The target is a bacterial AraC-like protein.

Target sequence: MTTFAEFESAERAAGADAVIERQWAPLTVLDTHTHPFAARALVVQGELWLAVDRDGQHGAERRLGPGDRFELARDVPHRERYGPEGATYWVARKA

Starting binder sequence: NLPPLSQRMLRRIRRMLRNIIRRMRRRGASNREIMREIRRGLRRMLGNSPQLEQILNLMERVFREEGDKMSDEELTELMMFFFYI

Backbone model:
Amino acid sequence: MTTFAEFESAERAAGADAVIERQWAPLTVLDTHTHPFAARALVVQGELWLAVDRDGQHGAERRLGPGDRFELARDVPHRERYGPEGATYWVARKA
Amino acid sequence: NLPPLSQRMLRRIRRMLRNIIRRMRRRGASNREIMREIRRGLRRMLGNSPQLEQILNLMERVFREEGDKMSDEELTELMMFFFYI
């Protein structure tokens, strides 16, 4: 099992500017948005559904649970919703 | 650590950011002054943590590079993006 320290070390060696643990409340829904940084993440608890919405098209949702990884390039439109127990993931950001 | 975020907390963050940006830009405050007030407000709302500081540092970098080109609402939205993913 990867620890936060191991995740952080690897992601900073790969150029991350920030490595943080994020927690989301149950059943949170975030409609399509972007962010001005790239993100690489590892889910550690709970679950979420993530979709990429490129070119004005709603992408299919991908379920992510503990041990799953995801990444989003800078400015890629996406949306997510969090499961009934919320979720925790570790995320590296590179601006 | 940051507290768990929810739709309600995101709405509170947005309202605070909008109010700070509108008030301070109206009086001609510098971007540095604006970011100082944003940091103070977010620390008060979310607590002090290394995680929050990392978010604030990235926010400030982007604010410095892009802020002068944006309306109050555009800047508010830009800052909110740092509380997603």

All structures and outcomes here are computed predictions, and none was measured in an experiment.

## Mutant 1: position 7

Phenylalanine in place of Gln7, in the binder's first helix, was predicted to weaken binding. The glutamine had donated a hydrogen bond to the backbone of target Val29, whereas the ring only grazed target Thr28 and Val29. A polar contact was apparently given up for very little packing, and the starting design remained the parent.

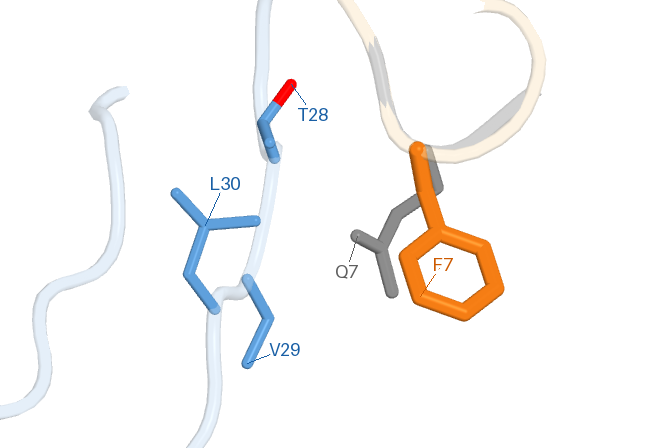
Phenylalanine in place of Gln7 near target Thr28, Val29 and Leu30, with the old side chain gray, the new one orange and target residues blue. Each close-up shows one of several predicted models, with close polar atoms joined by dashes; the text goes by what most predictions agree on, which may be fewer bonds.

## Mutant 2: position 82

Tyrosine in place of Phe82, in the fourth helix, was predicted to be deleterious. The new ring still lay against target Phe37 but left target Pro36, and binder Leu58 and Val62 lost packing contacts too. Accommodating the added hydroxyl may have disturbed the third helix, which carries those residues.

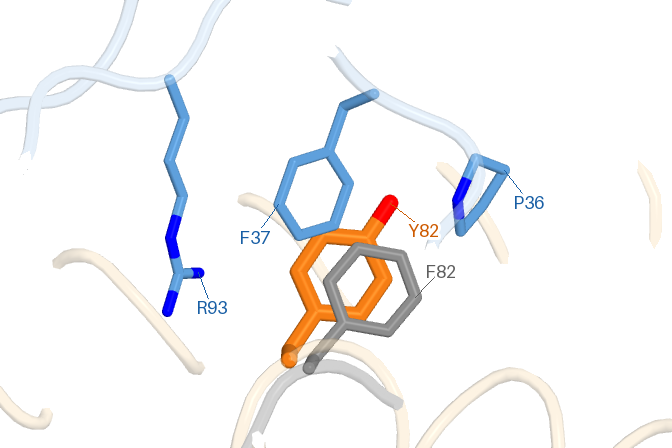
Tyrosine in place of Phe82, with target Pro36, Phe37 and Arg93.

## Mutant 3: position 54

With tryptophan in place of Gln54, in the third helix, the design came out far behind in the prediction. Glutamine had rested on target Ala18 and Ile20 and hydrogen-bonded to the target's Arg12 and Val19 backbone. The indole lay instead against target Asp17, Ala18, Phe37 and Arg93. Its bulk seems to have displaced its neighbours, since binder Ile55 came off Ile20 and binder Leu58 came off Asp17 and Arg93.

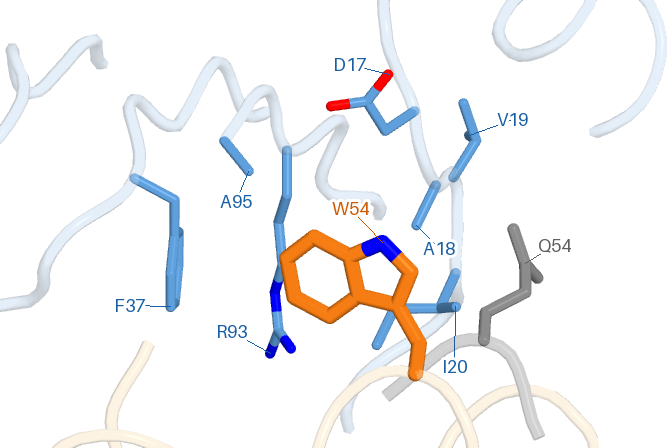
Tryptophan in place of Gln54, with target Asp17 to Ile20, Phe37 and Arg93.

## Mutant 4: position 51

Glutamate in place of Gln51, in the third helix, was predicted to be beneficial. Both side chains packed against target Ile20, and the only new contact was between binder Leu2 and target Arg22. A negative charge may suit a target surface bearing several arginines, but no new salt bridge appeared to support that explanation. This mutant became the parent.

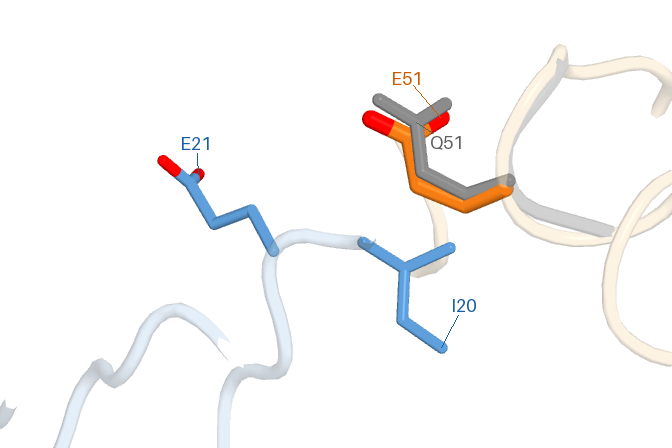
Glutamate in place of Gln51, beside target Ile20 and Glu21.

## Mutant 5: position 84

Aspartate in place of Tyr84, in the binder's C-terminal tail, was predicted to be severely damaging. The tyrosine had leaned on target His33 while its backbone hydrogen-bonded to target Arg22 and Tyr89. The mutant could not be placed reliably on the target, so its contacts are unknown. A short, charged side chain was probably a poor substitute for the broad ring.

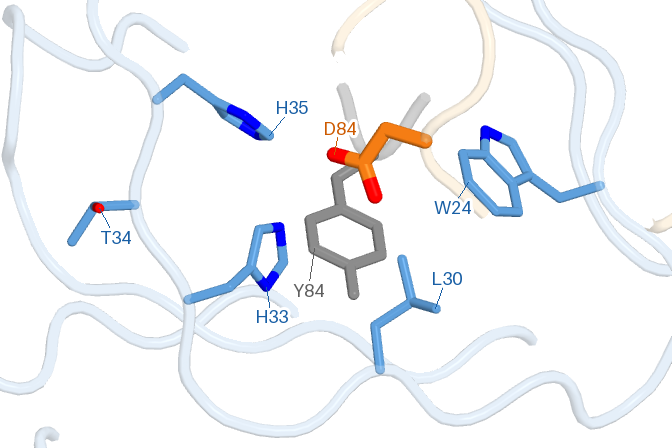
Aspartate in place of Tyr84, with target Trp24, Leu30 and His33 to His35.

## Mutant 6: position 5

Aspartate in place of Leu5, in the N-terminal loop, was predicted to weaken binding greatly. The residue kept its backbone pairing with target Gln23 and Ala25, still touched target Trp24, and added a salt bridge to target Arg22, which lost its contact with binder Leu2. The salt bridge presumably could not repay the cost of replacing a hydrophobic group with a carboxylate beside the tryptophan.

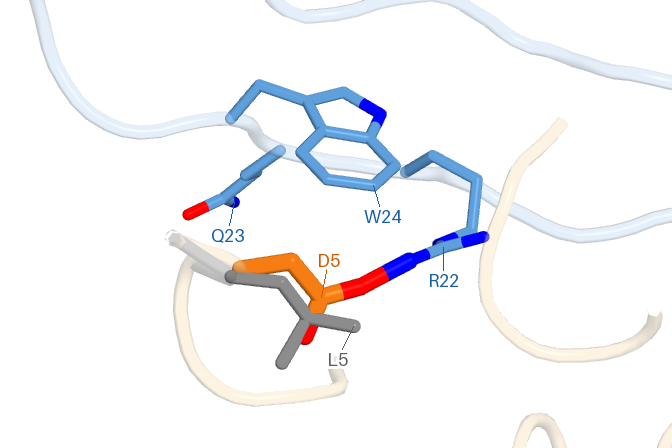
Aspartate in place of Leu5, alongside target Arg22, Gln23 and Trp24.

## Mutant 7: position 84

Glutamine in place of Tyr84 was predicted to be strongly deleterious. It retained the backbone hydrogen bond to target Arg22 and the packing on target His33, added a hydrogen bond to that histidine and touched target Leu30. The bond to target Tyr89 disappeared, as did binder Leu2's contact with Arg22. These modest changes hardly explain so large a drop, which suggests that the tyrosine side chain itself mattered.

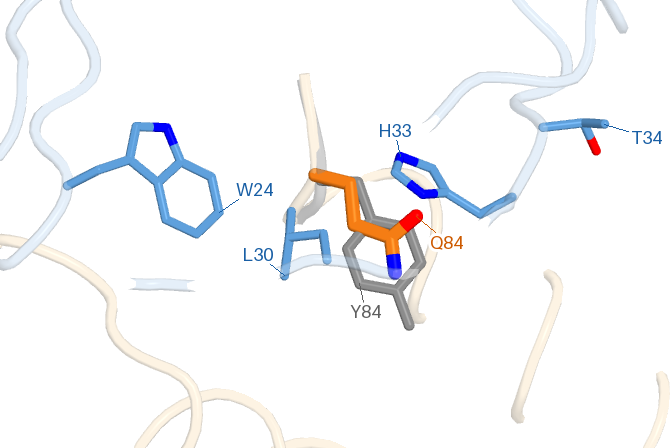
Glutamine in place of Tyr84, with target Trp24, Leu30, His33 and Thr34.

## Mutant 8: position 85

Methionine in place of Ile85, the binder's last residue, came out behind in the prediction. Isoleucine had sat among target Phe70, Glu80 and Tyr89. Methionine left Glu80, reached target His35 and Leu72, and gained a backbone hydrogen bond to Tyr89. The contacts offer no clear reason for the setback, though a flexible chain may cost more to hold still.

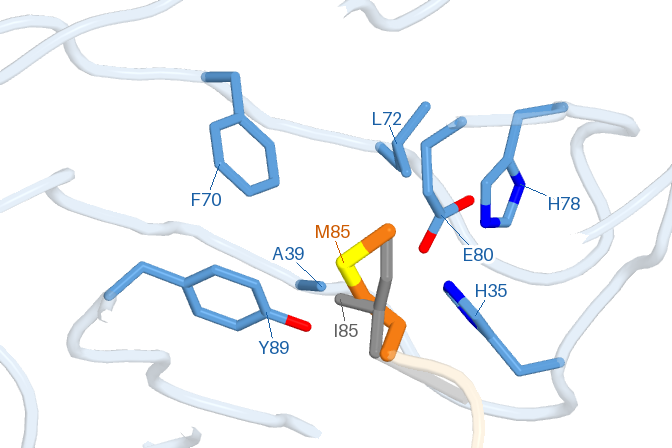
Methionine in place of Ile85, among target His35, Phe70, Leu72, Glu80 and Tyr89.

## Mutant 9: position 82

Valine in place of Phe82 was predicted to be neutral, and the parent was kept. Valine held on to target Phe37 but gave up target Pro36 and the backbone hydrogen bond to target Arg93, with mixed gains and losses elsewhere. Tyrosine had also lost Pro36, so the difference between them may be that a small nonpolar group was easier to accommodate than an extra hydroxyl.

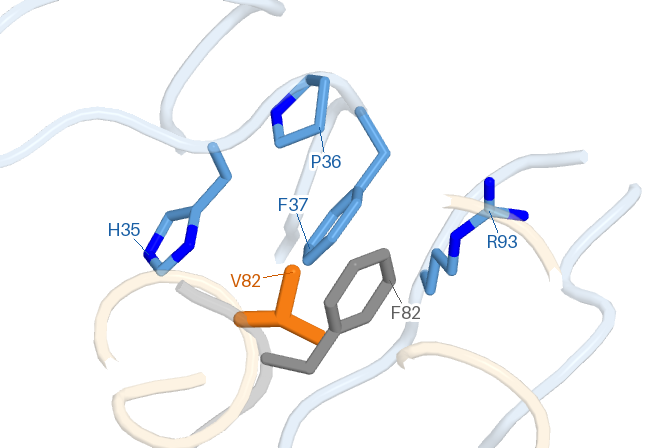
Valine in place of Phe82, with target His35, Pro36, Phe37 and Arg93.

## Mutant 10: position 81

Isoleucine in place of Phe81, in the fourth helix, was predicted to be damaging. Phenylalanine had covered Thr34, His35 and Pro36 in a target loop, and isoleucine no longer reached the proline. Branching close to the backbone may have kept bulk against this loop while offering less packing in return.

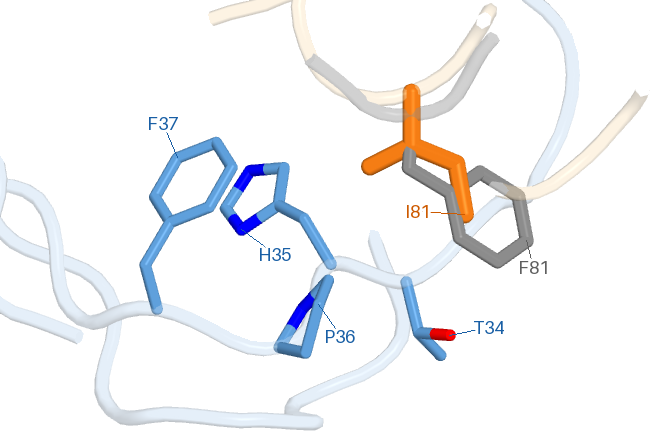
Isoleucine in place of Phe81, beside target Thr34 to Phe37.

## Mutant 11: position 85

Asparagine in place of Ile85 was predicted to weaken binding sharply. Where isoleucine had nestled against target Phe70, Glu80 and Tyr89, the mutant gave no trustworthy bound arrangement. The two side chains are similar in size, so the likely problem was a polar amide in a largely hydrophobic pocket.

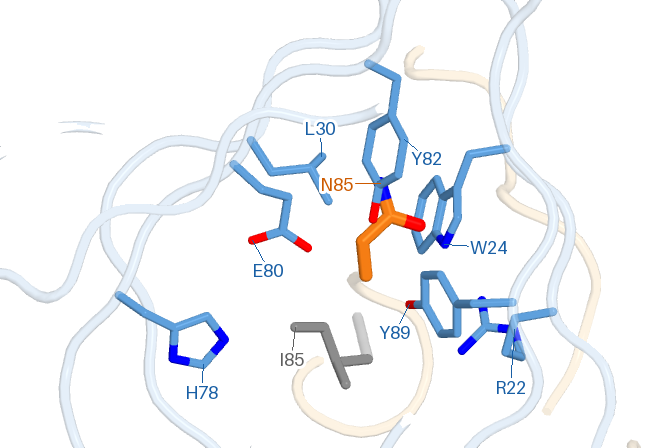
Asparagine in place of Ile85, laid onto the parent's pose, with target residues including Trp24, His78, Glu80 and Tyr89.

## Mutant 12: position 84

Histidine in place of Tyr84 left the design far behind the parent in the prediction. Tyrosine's contacts with target Arg22, His33 and Tyr89 were gone, and histidine found no consistent partner. Binder Phe81 also slipped off target His35 and Pro36. A smaller, more polar ring was apparently not enough to seat the tail.

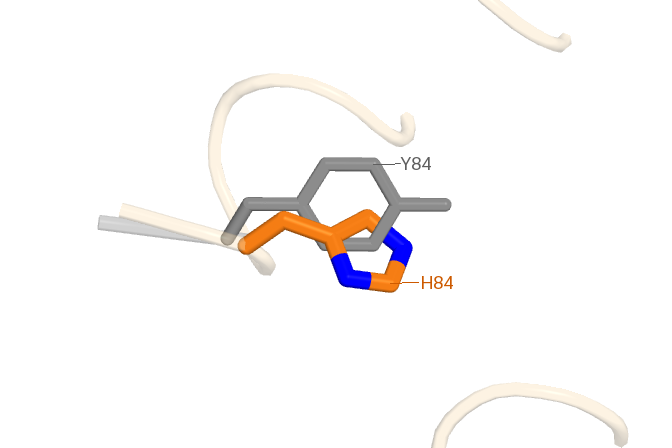
Histidine in place of Tyr84, with the parent laid onto the new pose and no target residue near enough to draw.

## Mutant 13: position 81

Glycine in place of Phe81 was predicted to be highly advantageous. The ring's packing on target Thr34, His35 and Pro36 gave way to only faint contact with that loop. However, binder Ile85 now also reached target His35 and His78, and binder Leu10 met target Leu30. Removing the side chain may have let the tail settle more fully into its pocket, outweighing glycine's usual cost in a helix. This mutant, carrying Glu51 and Gly81, became the parent.

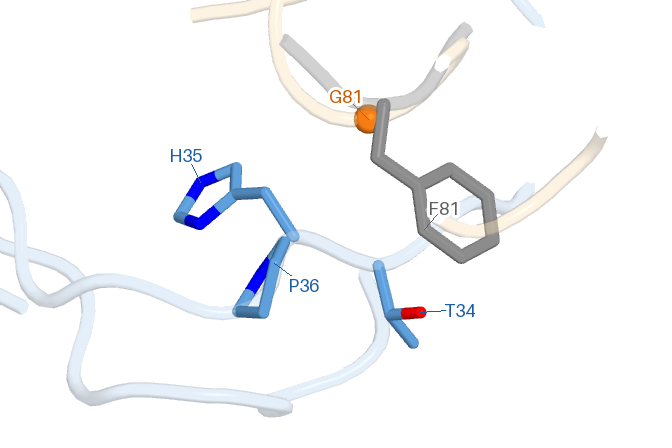
Glycine in place of Phe81, beside target Thr34, His35 and Pro36.

## Mutant 14: position 4

Serine in place of Pro4, in the N-terminal loop, was predicted to be tolerated without benefit and was not carried forward. Like proline, it touched target Gln23, and it added a hydrogen bond to the backbone of target Ala25. That gain may have been offset by the loss of proline's rigidity.

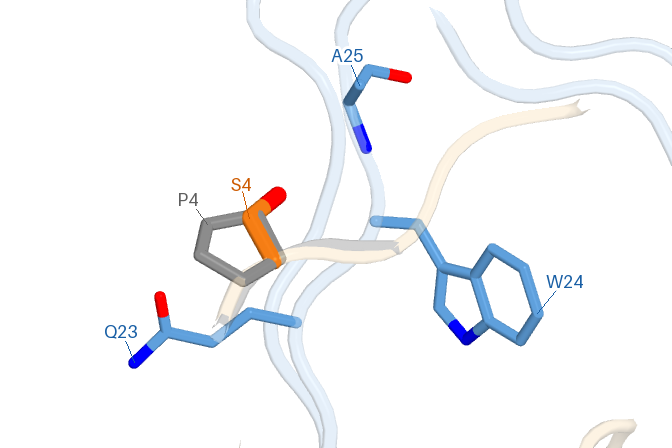
Serine in place of Pro4, with target Gln23, Trp24 and Ala25.

## Mutant 15: position 54

Tryptophan in place of Gln54, now alongside Glu51 and Gly81, was predicted to be very damaging. The indole again abandoned target Arg12, Val19 and Ile20 for target Asp17, Phe37 and Arg93. Binder Glu51 gained salt bridges to target Arg22 and Arg93, but binder Leu2, Leu10 and Ile55 all lost packing. The new charge pairs evidently did not make up for the poorer fit.

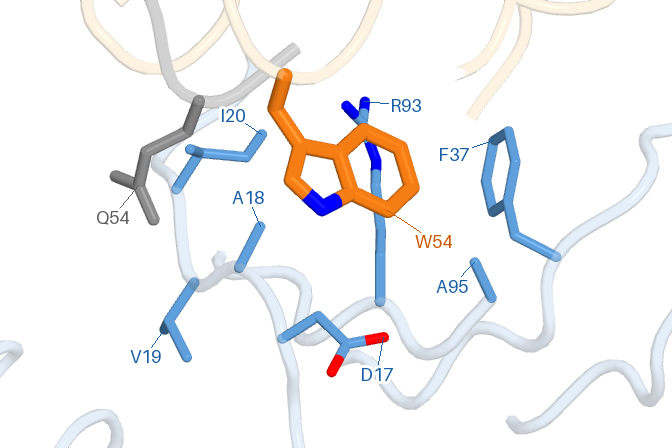
Tryptophan in place of Gln54, near target Asp17 to Ile20, Phe37 and Arg93.

## Mutant 16: position 85

Methionine in place of Ile85, this time in the Gly81 parent, came out about level in the prediction. It preserved packing on target His35, Phe70, Leu72, His78 and Tyr89, though the tail lost target Glu80 and its backbone hydrogen bonds to target Arg93. Hydrophobic filling seems to have sufficed in this background, unlike in the earlier one. Ile85 was retained.

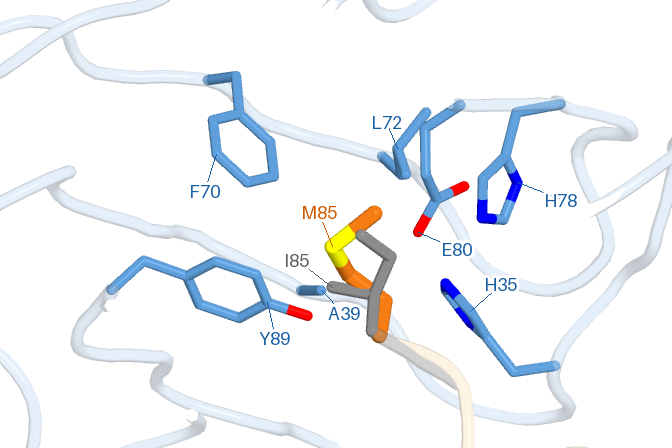
Methionine in place of Ile85, among target His35, Phe70, Leu72, His78 and Tyr89.

## Mutant 17: position 81

Serine in place of Gly81 was predicted to be neutral. It rested on target His35, which glycine had only brushed, while binder Ile85 lost that histidine and binder Tyr84 lost target Leu30. Small size, more than anything peculiar to glycine, thus appears to suit this position. The parent was unchanged.

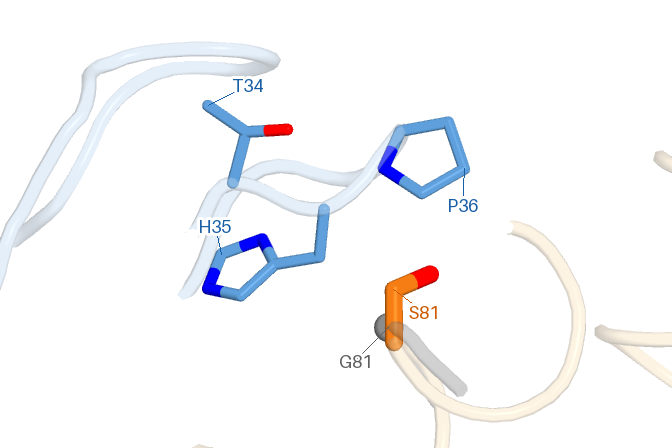
Serine in place of Gly81, next to target Thr34, His35 and Pro36.

## Mutant 18: position 54

Leucine in place of Gln54 was predicted to leave binding about the same and was not adopted. It kept only the packing on target Ile20, losing target Ala18 and the hydrogen bonds to target Arg12 and Val19. Those bonds therefore look dispensable, and tryptophan's penalty more likely came from its bulk and its departure from Ile20.

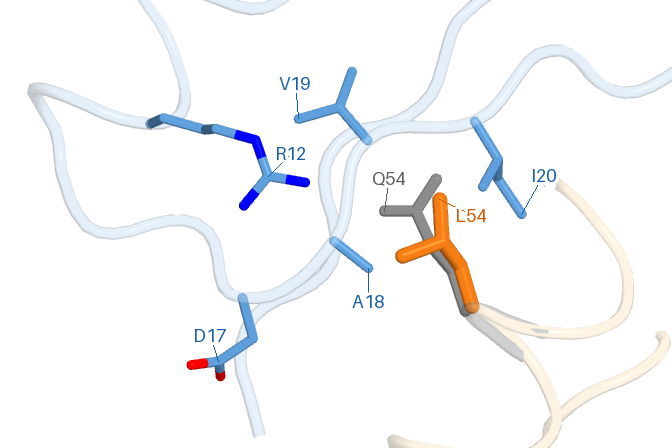
Leucine in place of Gln54, with target Arg12 and Asp17 to Ile20.

## Mutant 19: position 58

Histidine in place of Leu58, in the third helix, was predicted to be highly deleterious. Leucine had fitted against target Asp17, Arg93 and Ala95, whereas histidine touched only Arg93. Binder Tyr84 also lost target Leu30 and its backbone hydrogen bonds to target Arg22 and Arg93. The flat, polar ring may have unsettled Arg93, and with it the binder's tail.

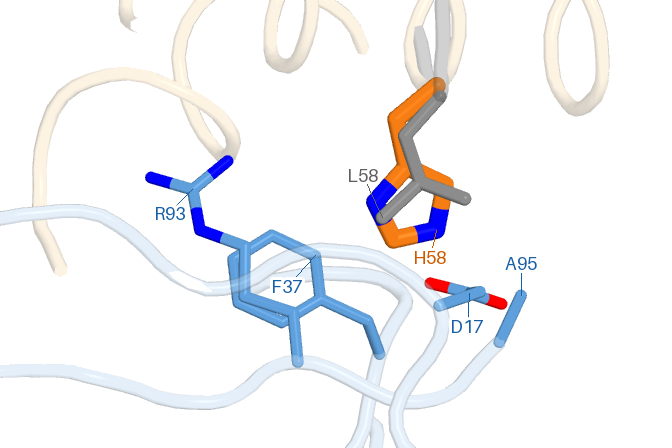
Histidine in place of Leu58, with target Asp17, Phe37, Arg93 and Ala95.

## The final design

The best design carried glutamate in place of Gln51 and glycine in place of Phe81. It came out far ahead of the start in the prediction, with a confidently modelled interface.

Final binder sequence: NLPPLSQRMLRRIRRMLRNIIRRMRRRGASNREIMREIRRGLRRMLGNSPELEQILNLMERVFREEGDKMSDEELTELMMGFFYI

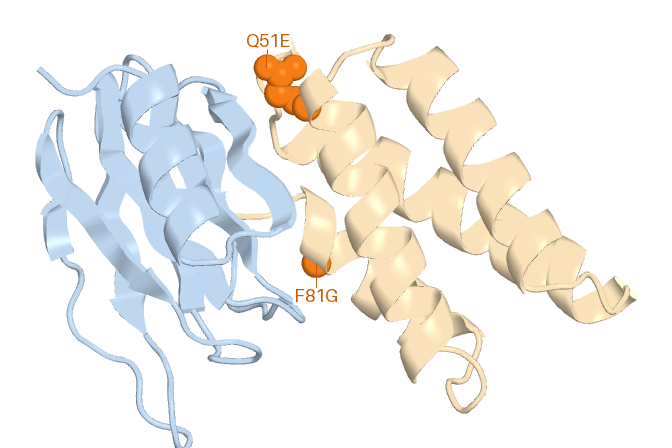
The whole final complex, with the target pale blue, the binder pale orange and the mutated positions 51 and 81 as orange spheres.

## What this target wants from a binder

The predictions favor a well-seated C-terminal tail, with tyrosine at binder position 84 against target Leu30 and His33, and a hydrophobic residue at 85, most dependably isoleucine, among target Phe70, Leu72 and Tyr89. Just before the tail, they favor glycine or serine at 81, and phenylalanine or valine at 82 against target Phe37.

In the third helix, they favor glutamate at 51, glutamine or leucine at 54 against target Ile20, and leucine at 58 beside target Arg93. Near the N-terminus, they favor keeping Leu5 on target Trp24 and Gln7 bonded to the backbone of target Val29.

The changes to avoid, by the same predictions, are aspartate, glutamine or histidine at 84, polar replacements at 5, 58 and 85, bulk at 81, tyrosine at 82, tryptophan at 54 and phenylalanine at 7. Extra salt bridges or hydrogen bonds did not rescue a mutant whose side chain otherwise suited its site poorly.